# Editing a minibinder against a Methanosarcina PAS domain protein

The target, a PAS domain-containing protein from Methanosarcina siciliae: MVDYTQLFNNDYAVMLLIDPESLYIINANNAASNYYGWSCEELRQKKISQIDILSEIKMKAKLSEAKKGIKHHFTFKHQLRNHEIHDVEICAIPINTEEKTLLCFIVRDITETKKVEEESLLIDEYAEKDLVCI

The starting binder, 67 residues long: SAEELYRFFMSMDVPERDKELVQREYEEMLRRVEEAERSGDYEGARREAEDFYDDLLELIDALAPLQ

The predicted pose of the binder on its target:
Amino acid sequence: MVDYTQLFNNDYAVMLLIDPESLYIINANNAASNYYGWSCEELRQKKISQIDILSEIKMKAKLSEAKKGIKHHFTFKHQLRNHEIHDVEICAIPINTEEKTLLCFIVRDITETKKVEEESLLIDEYAEKDLVCI
Amino acid sequence: SAEELYRFFMSMDVPERDKELVQREYEEMLRRVEEAERSGDYEGARREAEDFYDDLLELIDALAPLQ
């Protein structure tokens, strides 16, 4: 039997445990607390829809898809405590309990990766244009 | 229309929690539409209703069982 408590309580990967029915954050690890800027206790008082910029209806739809196993990988925008909006890549893992299915979000900030990719595409466009002009 | 889709959703056999969520969001959308119209932003008002409609369609599809 695998002890998932040690996996969740790591300090490296941002993880949230979410109830897809209520949208509440059931738990958050230390990496999540550091990333979002709220304590784990404060995060447990929030709905994921209060962090994501999508409407609550749209968030409910997305979590319902994840609960059904239809889609596990998402790109969202999350607002941190300091009001910055970051691009995040999320792997949503269904966790079955006796009473209900919960979702574990593994969160990766891709804000800097997207900026580098966008700058690289622009640089390639300029380099191509410069070659033509030469 | 957004109102017609809302009434359809409320007639569906879905959890009361989901009906409460959609009702709250519908009422908030109506308030934003009214405010936009009062300020003369009719395009913004239309967009609010369209966004609600599209989001609710997505939710209906996500909650429907596969047939």

The site is mainly a target helix, where nonpolar I57 and A61 sit among charged E56, K58, K60, K62, E65 and K68. The binder meets it with helices 2 and 3. All structures and binding effects here are predictions from modelled interfaces, not measurements. Each candidate is built on the baseline, the best design so far.

## Candidate 1

L21A+D55N ranks far worse, with no reliable pose. In the baseline, binder L21 packs against target E56, I57 and K60, while binder D55 forms a salt bridge with target K58. Alanine shortens the first side chain and asparagine neutralizes the second; either could matter.

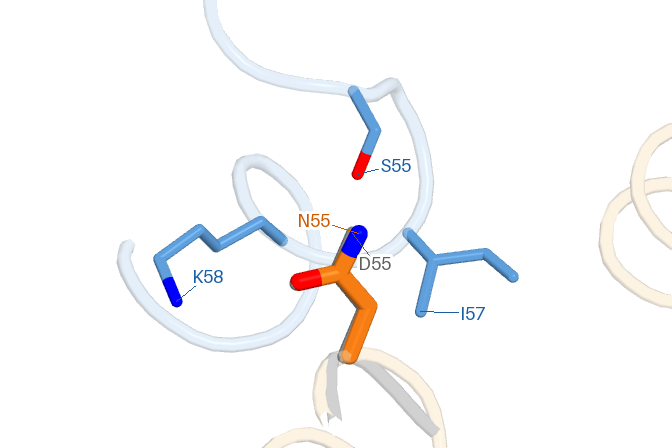
D55N on the baseline pose near target S55, I57 and K58, with the old side chain gray, the new orange and target residues blue. These views use one predicted model apiece and draw its polar contacts as dashes; the discussion ignores those that don't recur across predictions.

## Candidate 2

With L21P+L59I+A62I+L63M, predicted affinity falls sharply, and the binder's placement becomes uncertain. Proline probably disrupts helix 2. Isoleucine, branched close to the backbone, may also fit poorly where binder L59 rests on target I57, K60 and A61.

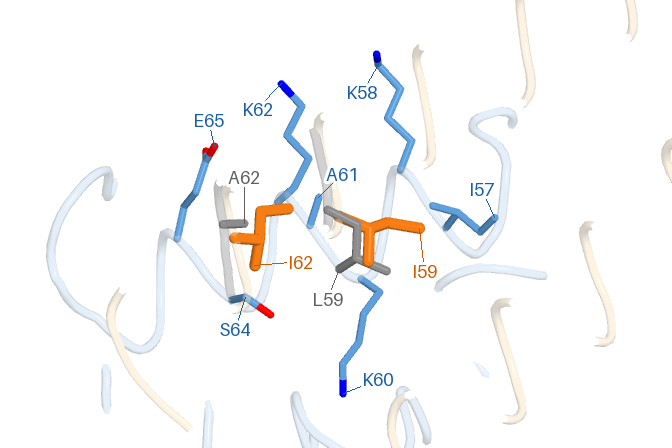
A62I and L59I on the baseline pose near target I57, A61 and S64.

## Candidate 3

R17S+R24E+D55P+E58D underperforms badly in silico. No dependable complex emerges, but the old contacts suggest why. Binder R24 pairs with target E56, which glutamate would repel, and proline removes the acid facing target K58 while straining helix 3.

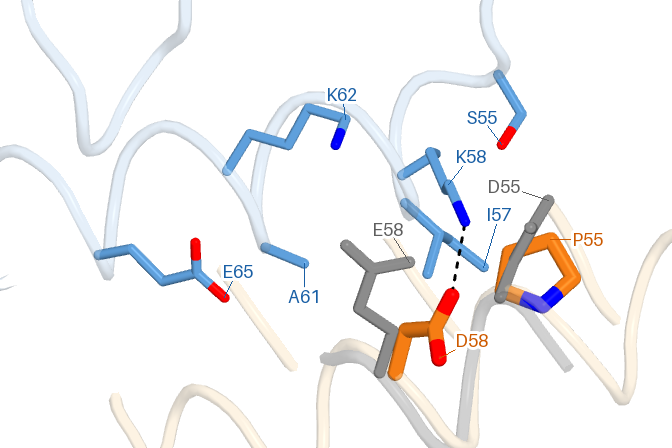
E58D and D55P near target S55, K58 and K62.

## Candidate 4

R24A+D55S is expected to be a much weaker binder. Binder A24 loses the salt bridge to target E56. The new serine still touches target I57 and K58, but lacks aspartate's salt bridge to K58 and hydrogen bond to target S55. Binder E58 also stops packing against that lysine. Touching the surface apparently cannot replace these polar pairings.

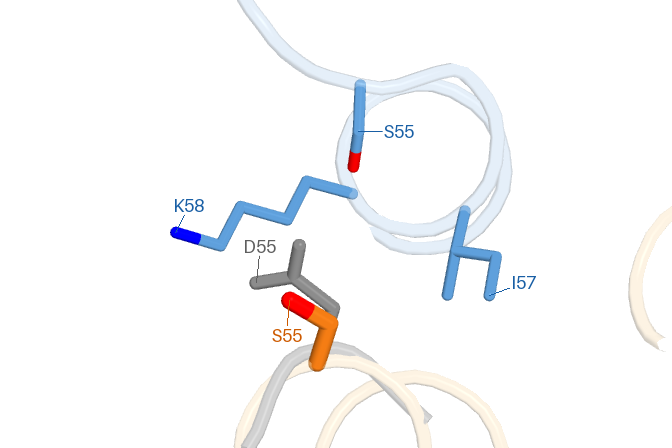
D55S near target S55, I57 and K58.

## Candidate 5

Predicted affinity falls steeply for E25D+L56I, which has no convincing pose. Binder E25 lies against target E56 and I57, and aspartate keeps its charge with less carbon for packing. Binder L56 only grazes target I57. Both replacements favor helices less, so the cost may lie in the fold.

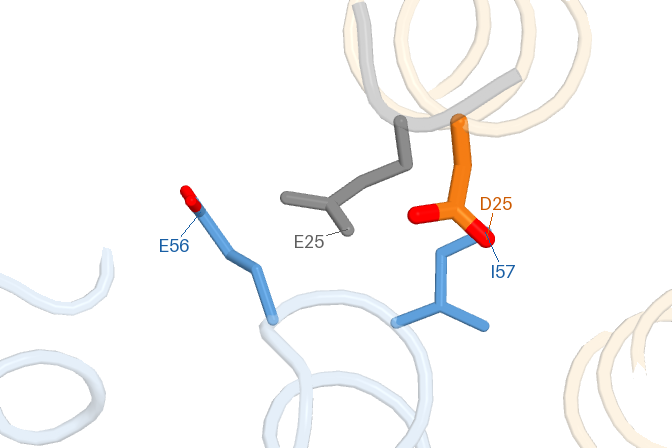
E25D near target E56 and I57.

## Candidate 6

L56M+L59A ranks far below the baseline and cannot be placed reliably. Alanine removes most of the binder leucine covering target I57, K60 and A61, plausibly leaving a gap. The methionine at the peripheral binder position 56 could also contribute.

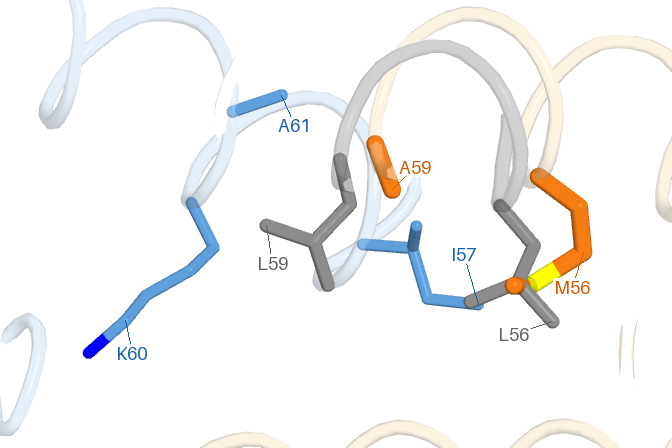
L59A and L56M near target I57, K60 and A61.

## Candidate 7

D18E+F52Y+L56I+E58P underperforms heavily in silico, leaving the pose unresolved. Proline interrupts helix 3 and removes binder E58's salt bridges to target K58 and K62. The edits also lengthen the acid paired with target K60 and add a hydroxyl to the ring against target I57.

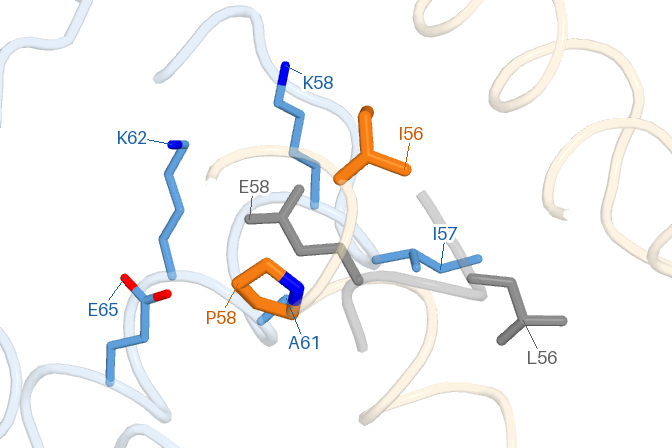
E58P and L56I near target I57, K58 and K62.

## Candidate 8

A much weaker binder is expected from E25Y+F52V+E58Q+L59S. Its pose is uncertain. Binder F52 and L59 both pack against target I57, so shrinking them probably uncovers it, while glutamine lacks the charge that attracts target K58 and K62.

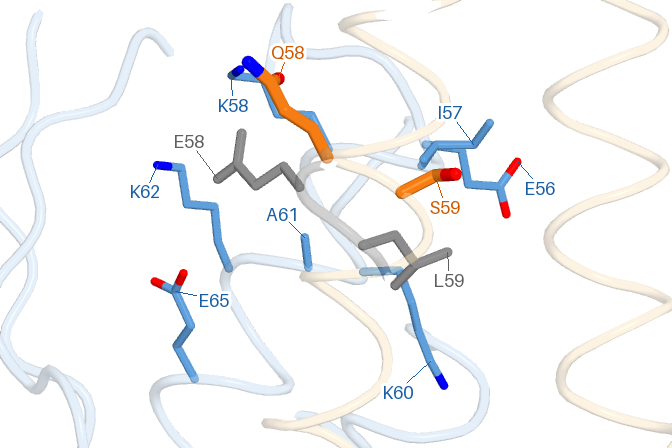
E58Q and L59S on the baseline pose near target I57, K58 and K62.

## Candidate 9

E58F+L59Q ranks far worse and finds no trustworthy pose. The edits invert the local chemistry: a nonpolar ring replaces the acid between target K58 and K62, and a polar amide replaces the leucine over target I57 and A61.

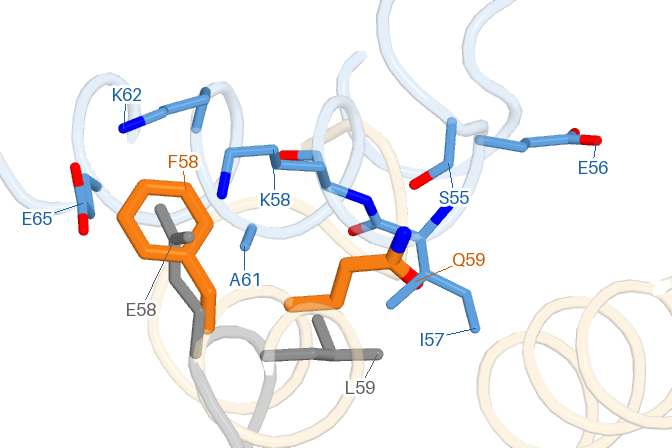
E58F and L59Q on the baseline pose near target I57, K58, A61 and K62.

## Candidate 10

For R24I+L59N, predicted affinity falls a long way, with no settled placement. Isoleucine cannot form a salt bridge with target E56. Asparagine is nearly leucine's size, but burying its amide against target I57 and A61 would probably cost hydrogen bonds to water.

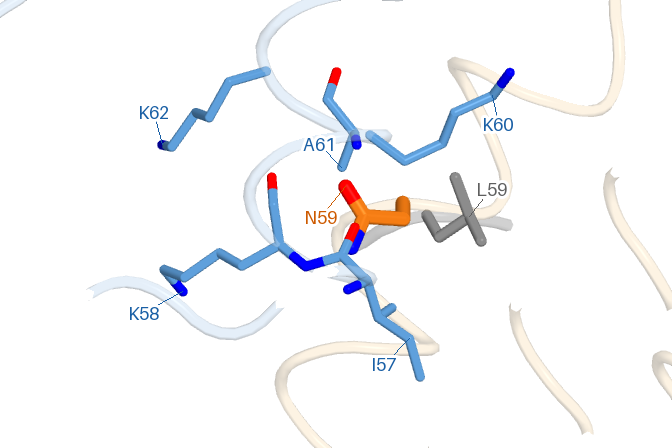
L59N on the baseline pose near target I57, K60 and A61.

## Candidate 11

R17S+F52M+L56M+L63Q is expected to bind far more weakly, and its pose is unreliable. Binder R17 touches target E21 and binder F52 touches target I57, while both leucines are marginal to the interface. These modest contacts do not clearly explain so large a loss.

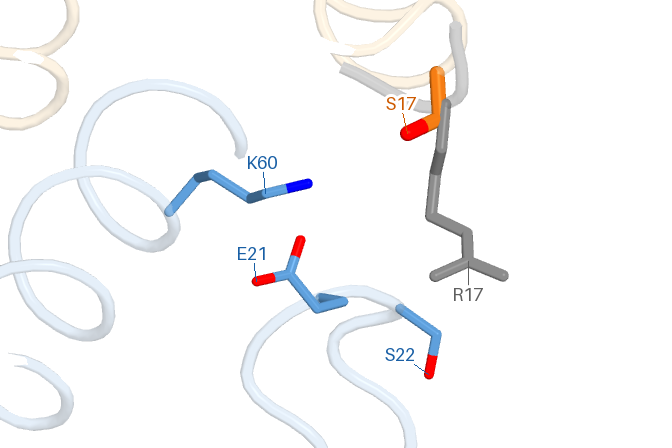
R17S near target E21, S22 and K60.

## Candidate 12

In silico, F52Q+A62S underperforms by a wide margin and yields no credible complex. Both edits add polarity where the binder meets nonpolar side chains, at target I57 and A61 respectively, which may make those surfaces harder to bury.

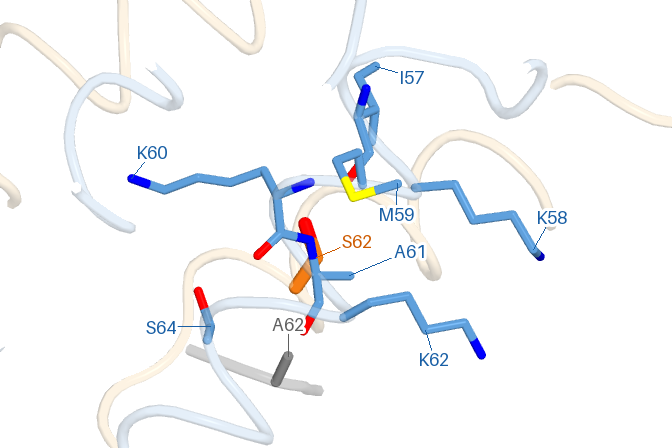
A62S on the baseline pose near target A61 and S64.

## Candidate 13

P15S+A62V ranks better and becomes the baseline. Binder V62 packs against target S64 and E65, where alanine touched A61, and keeps the backbone hydrogen bond to target K68. Binder E58 stops packing against target K58 but retains its salt bridges. Valine's added nonpolar surface is a plausible cause, although binder S15, with no lasting target contact, could act through its loop.

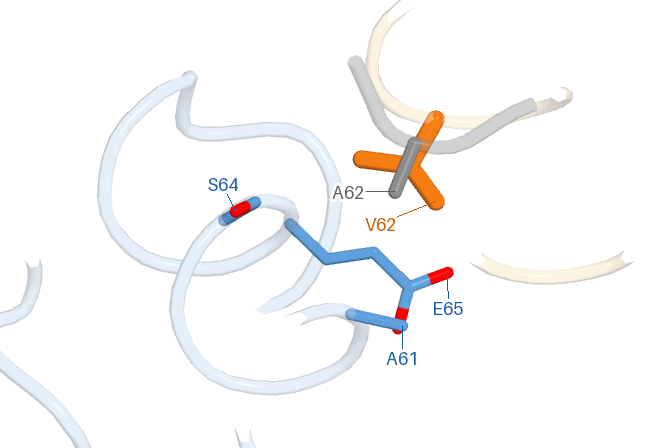
A62V near target A61, S64 and E65.

## Candidate 14

Predicted affinity rises with S1G+E20R+L21M+L66P, and all four edits carry forward. Only binder M21 among them holds steady contact, meeting target E56, I57 and K60 just as leucine did. Binder R17 loses its contact with target E21. Flexible methionine may fit more comfortably, but the contacts do not explain the gain.

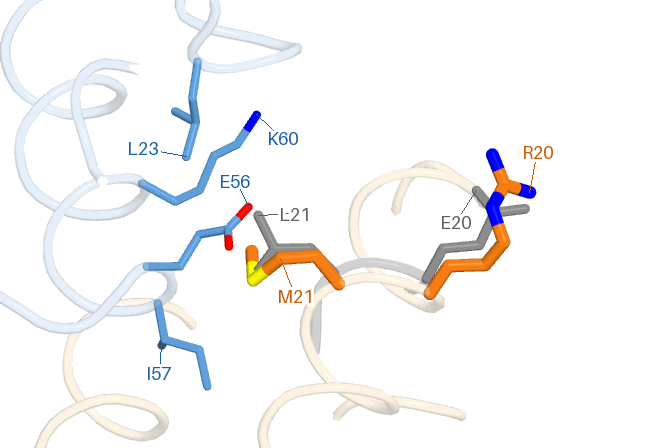
L21M and E20R near target E56, I57 and K60.

## Candidate 15

P65I+Q67N outperforms the baseline in silico and replaces it. The binder's tail now engages: I65 packs against target I70 and forms a backbone hydrogen bond with target K68. Binder L63 gains such a bond to K68 too, and binder N67 brushes that lysine. Replacing proline frees a backbone NH and loosens the chain, which may allow this arrangement, though the edits are not tested separately.

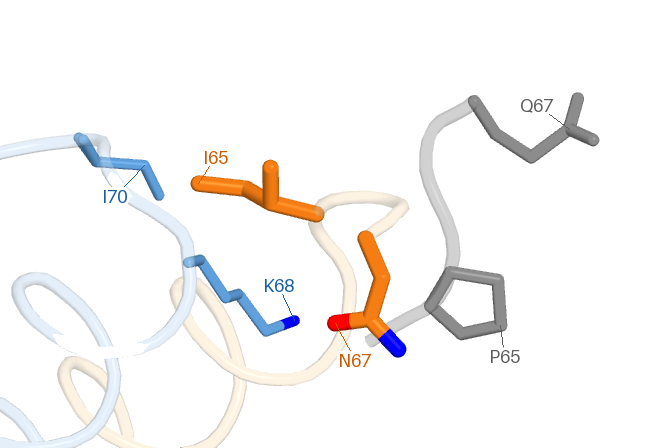
P65I and Q67N near target K68 and I70, with the old binder laid onto the new pose.

## Candidate 16

R24D+L56F+L63M+I65L ranks far worse, with no dependable pose. Aspartate sets a negative charge opposite target E56, where arginine formed a salt bridge. Phenylalanine adds bulk near target I57, and the other edits may disturb the binder segment bonded to target K68.

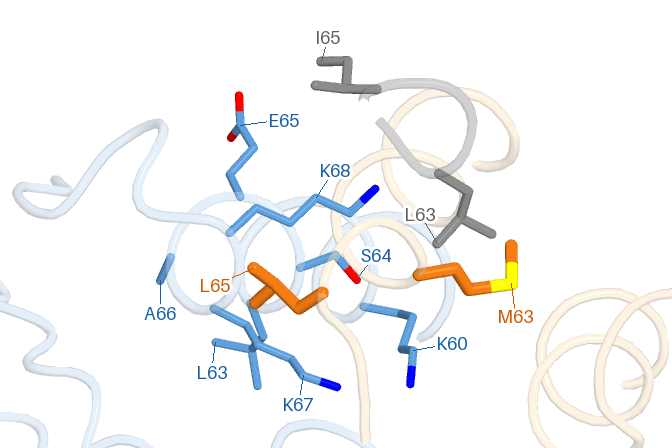
I65L and L63M on the baseline pose near target S64 and K68.

## Candidate 17

R17N+M21H is expected to be a far weaker binder and cannot be positioned with confidence. Binder R17, which touches target S22 in this baseline, becomes shorter and neutral. Histidine puts a rigid polar ring against target E56, I57 and K60, where a long nonpolar side chain seems better suited.

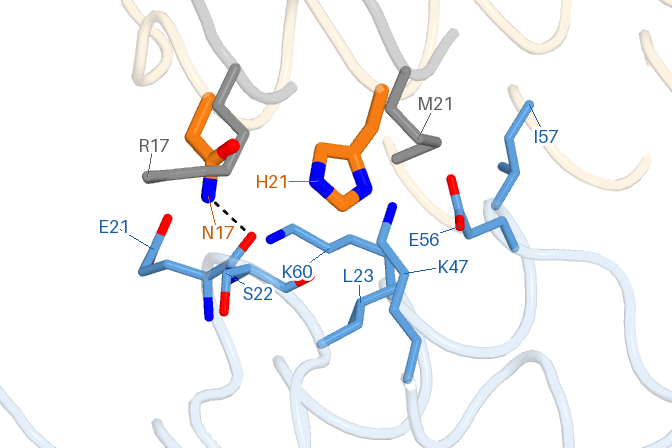
M21H and R17N near target S22, E56, I57 and K60.

## Candidate 18

With E25Y+D55W, predicted affinity falls drastically and the pose is undetermined. Two large aromatics may crowd target I57, and tryptophan gives up the charge that pairs binder D55 with target K58. Any relief of repulsion between binder E25 and target E56 is evidently insufficient.

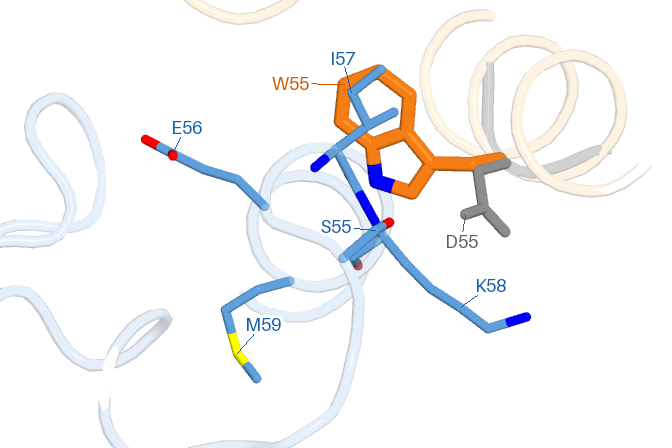
D55W on the baseline pose near target S55, I57 and K58.

## Candidate 19

R24N+E25Y+E58D+N67Y underperforms severely in silico. Binder N24 and D58 lose steady contact, removing the salt bridges to target E56, K58 and K62. Aspartate keeps glutamate's charge, so reach seems to matter too. Binder Y25 retains packing on target I57, and binder Y67 lies against target K67 and K68, without making up the loss.

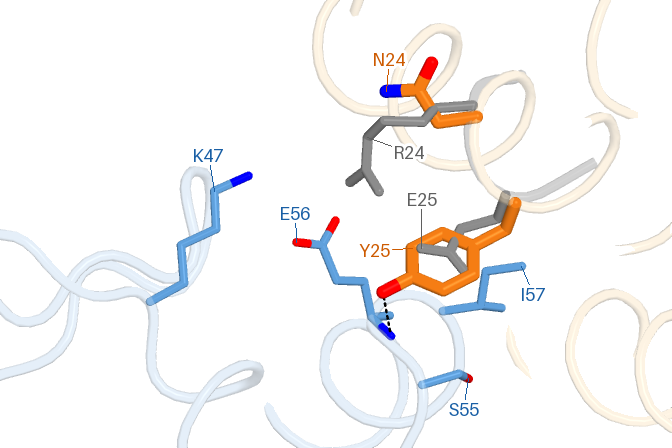
E25Y and R24N near target K47, E56 and I57.

## What this target wants from a binder

The best design is candidate 15, which carries S1G+P15S+E20R+L21M+A62V+P65I+L66P+Q67N. It ranks far better than the start, and its interface is predicted with confidence.

Its sequence: GAEELYRFFMSMDVSERDKRMVQREYEEMLRRVEEAERSGDYEGARREAEDFYDDLLELIDVLAIPN

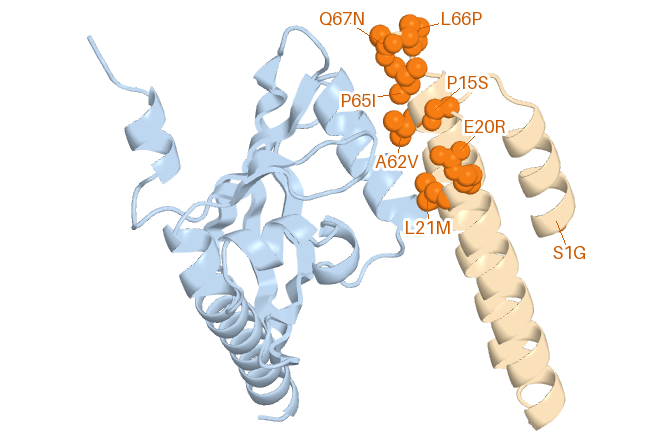
The final complex, with the target pale blue, the binder pale orange and side chains that differ from the start as orange spheres.

The predictions favor nonpolar cover for target I57, supplied by binder M21 (or leucine), V22, F52 and L59, with E25 packing alongside. Around this patch they favor complementary charges of sufficient reach: binder R24 for target E56, binder D18 for target K60, binder D55 for target K58, and binder E58 for target K58 and K62. At the far end, they favor binder V62 against target S64 and E65, binder I65 against target I70, and a backbone able to hydrogen-bond with target K68.

They disfavor small or polar replacements in the nonpolar patch, lost or reversed charge pairs, aromatics at binder positions 25, 55 and 58, and prolines within the contacting helices. Because every candidate combines edits, these preferences are inferences, and no single residue's contribution is isolated.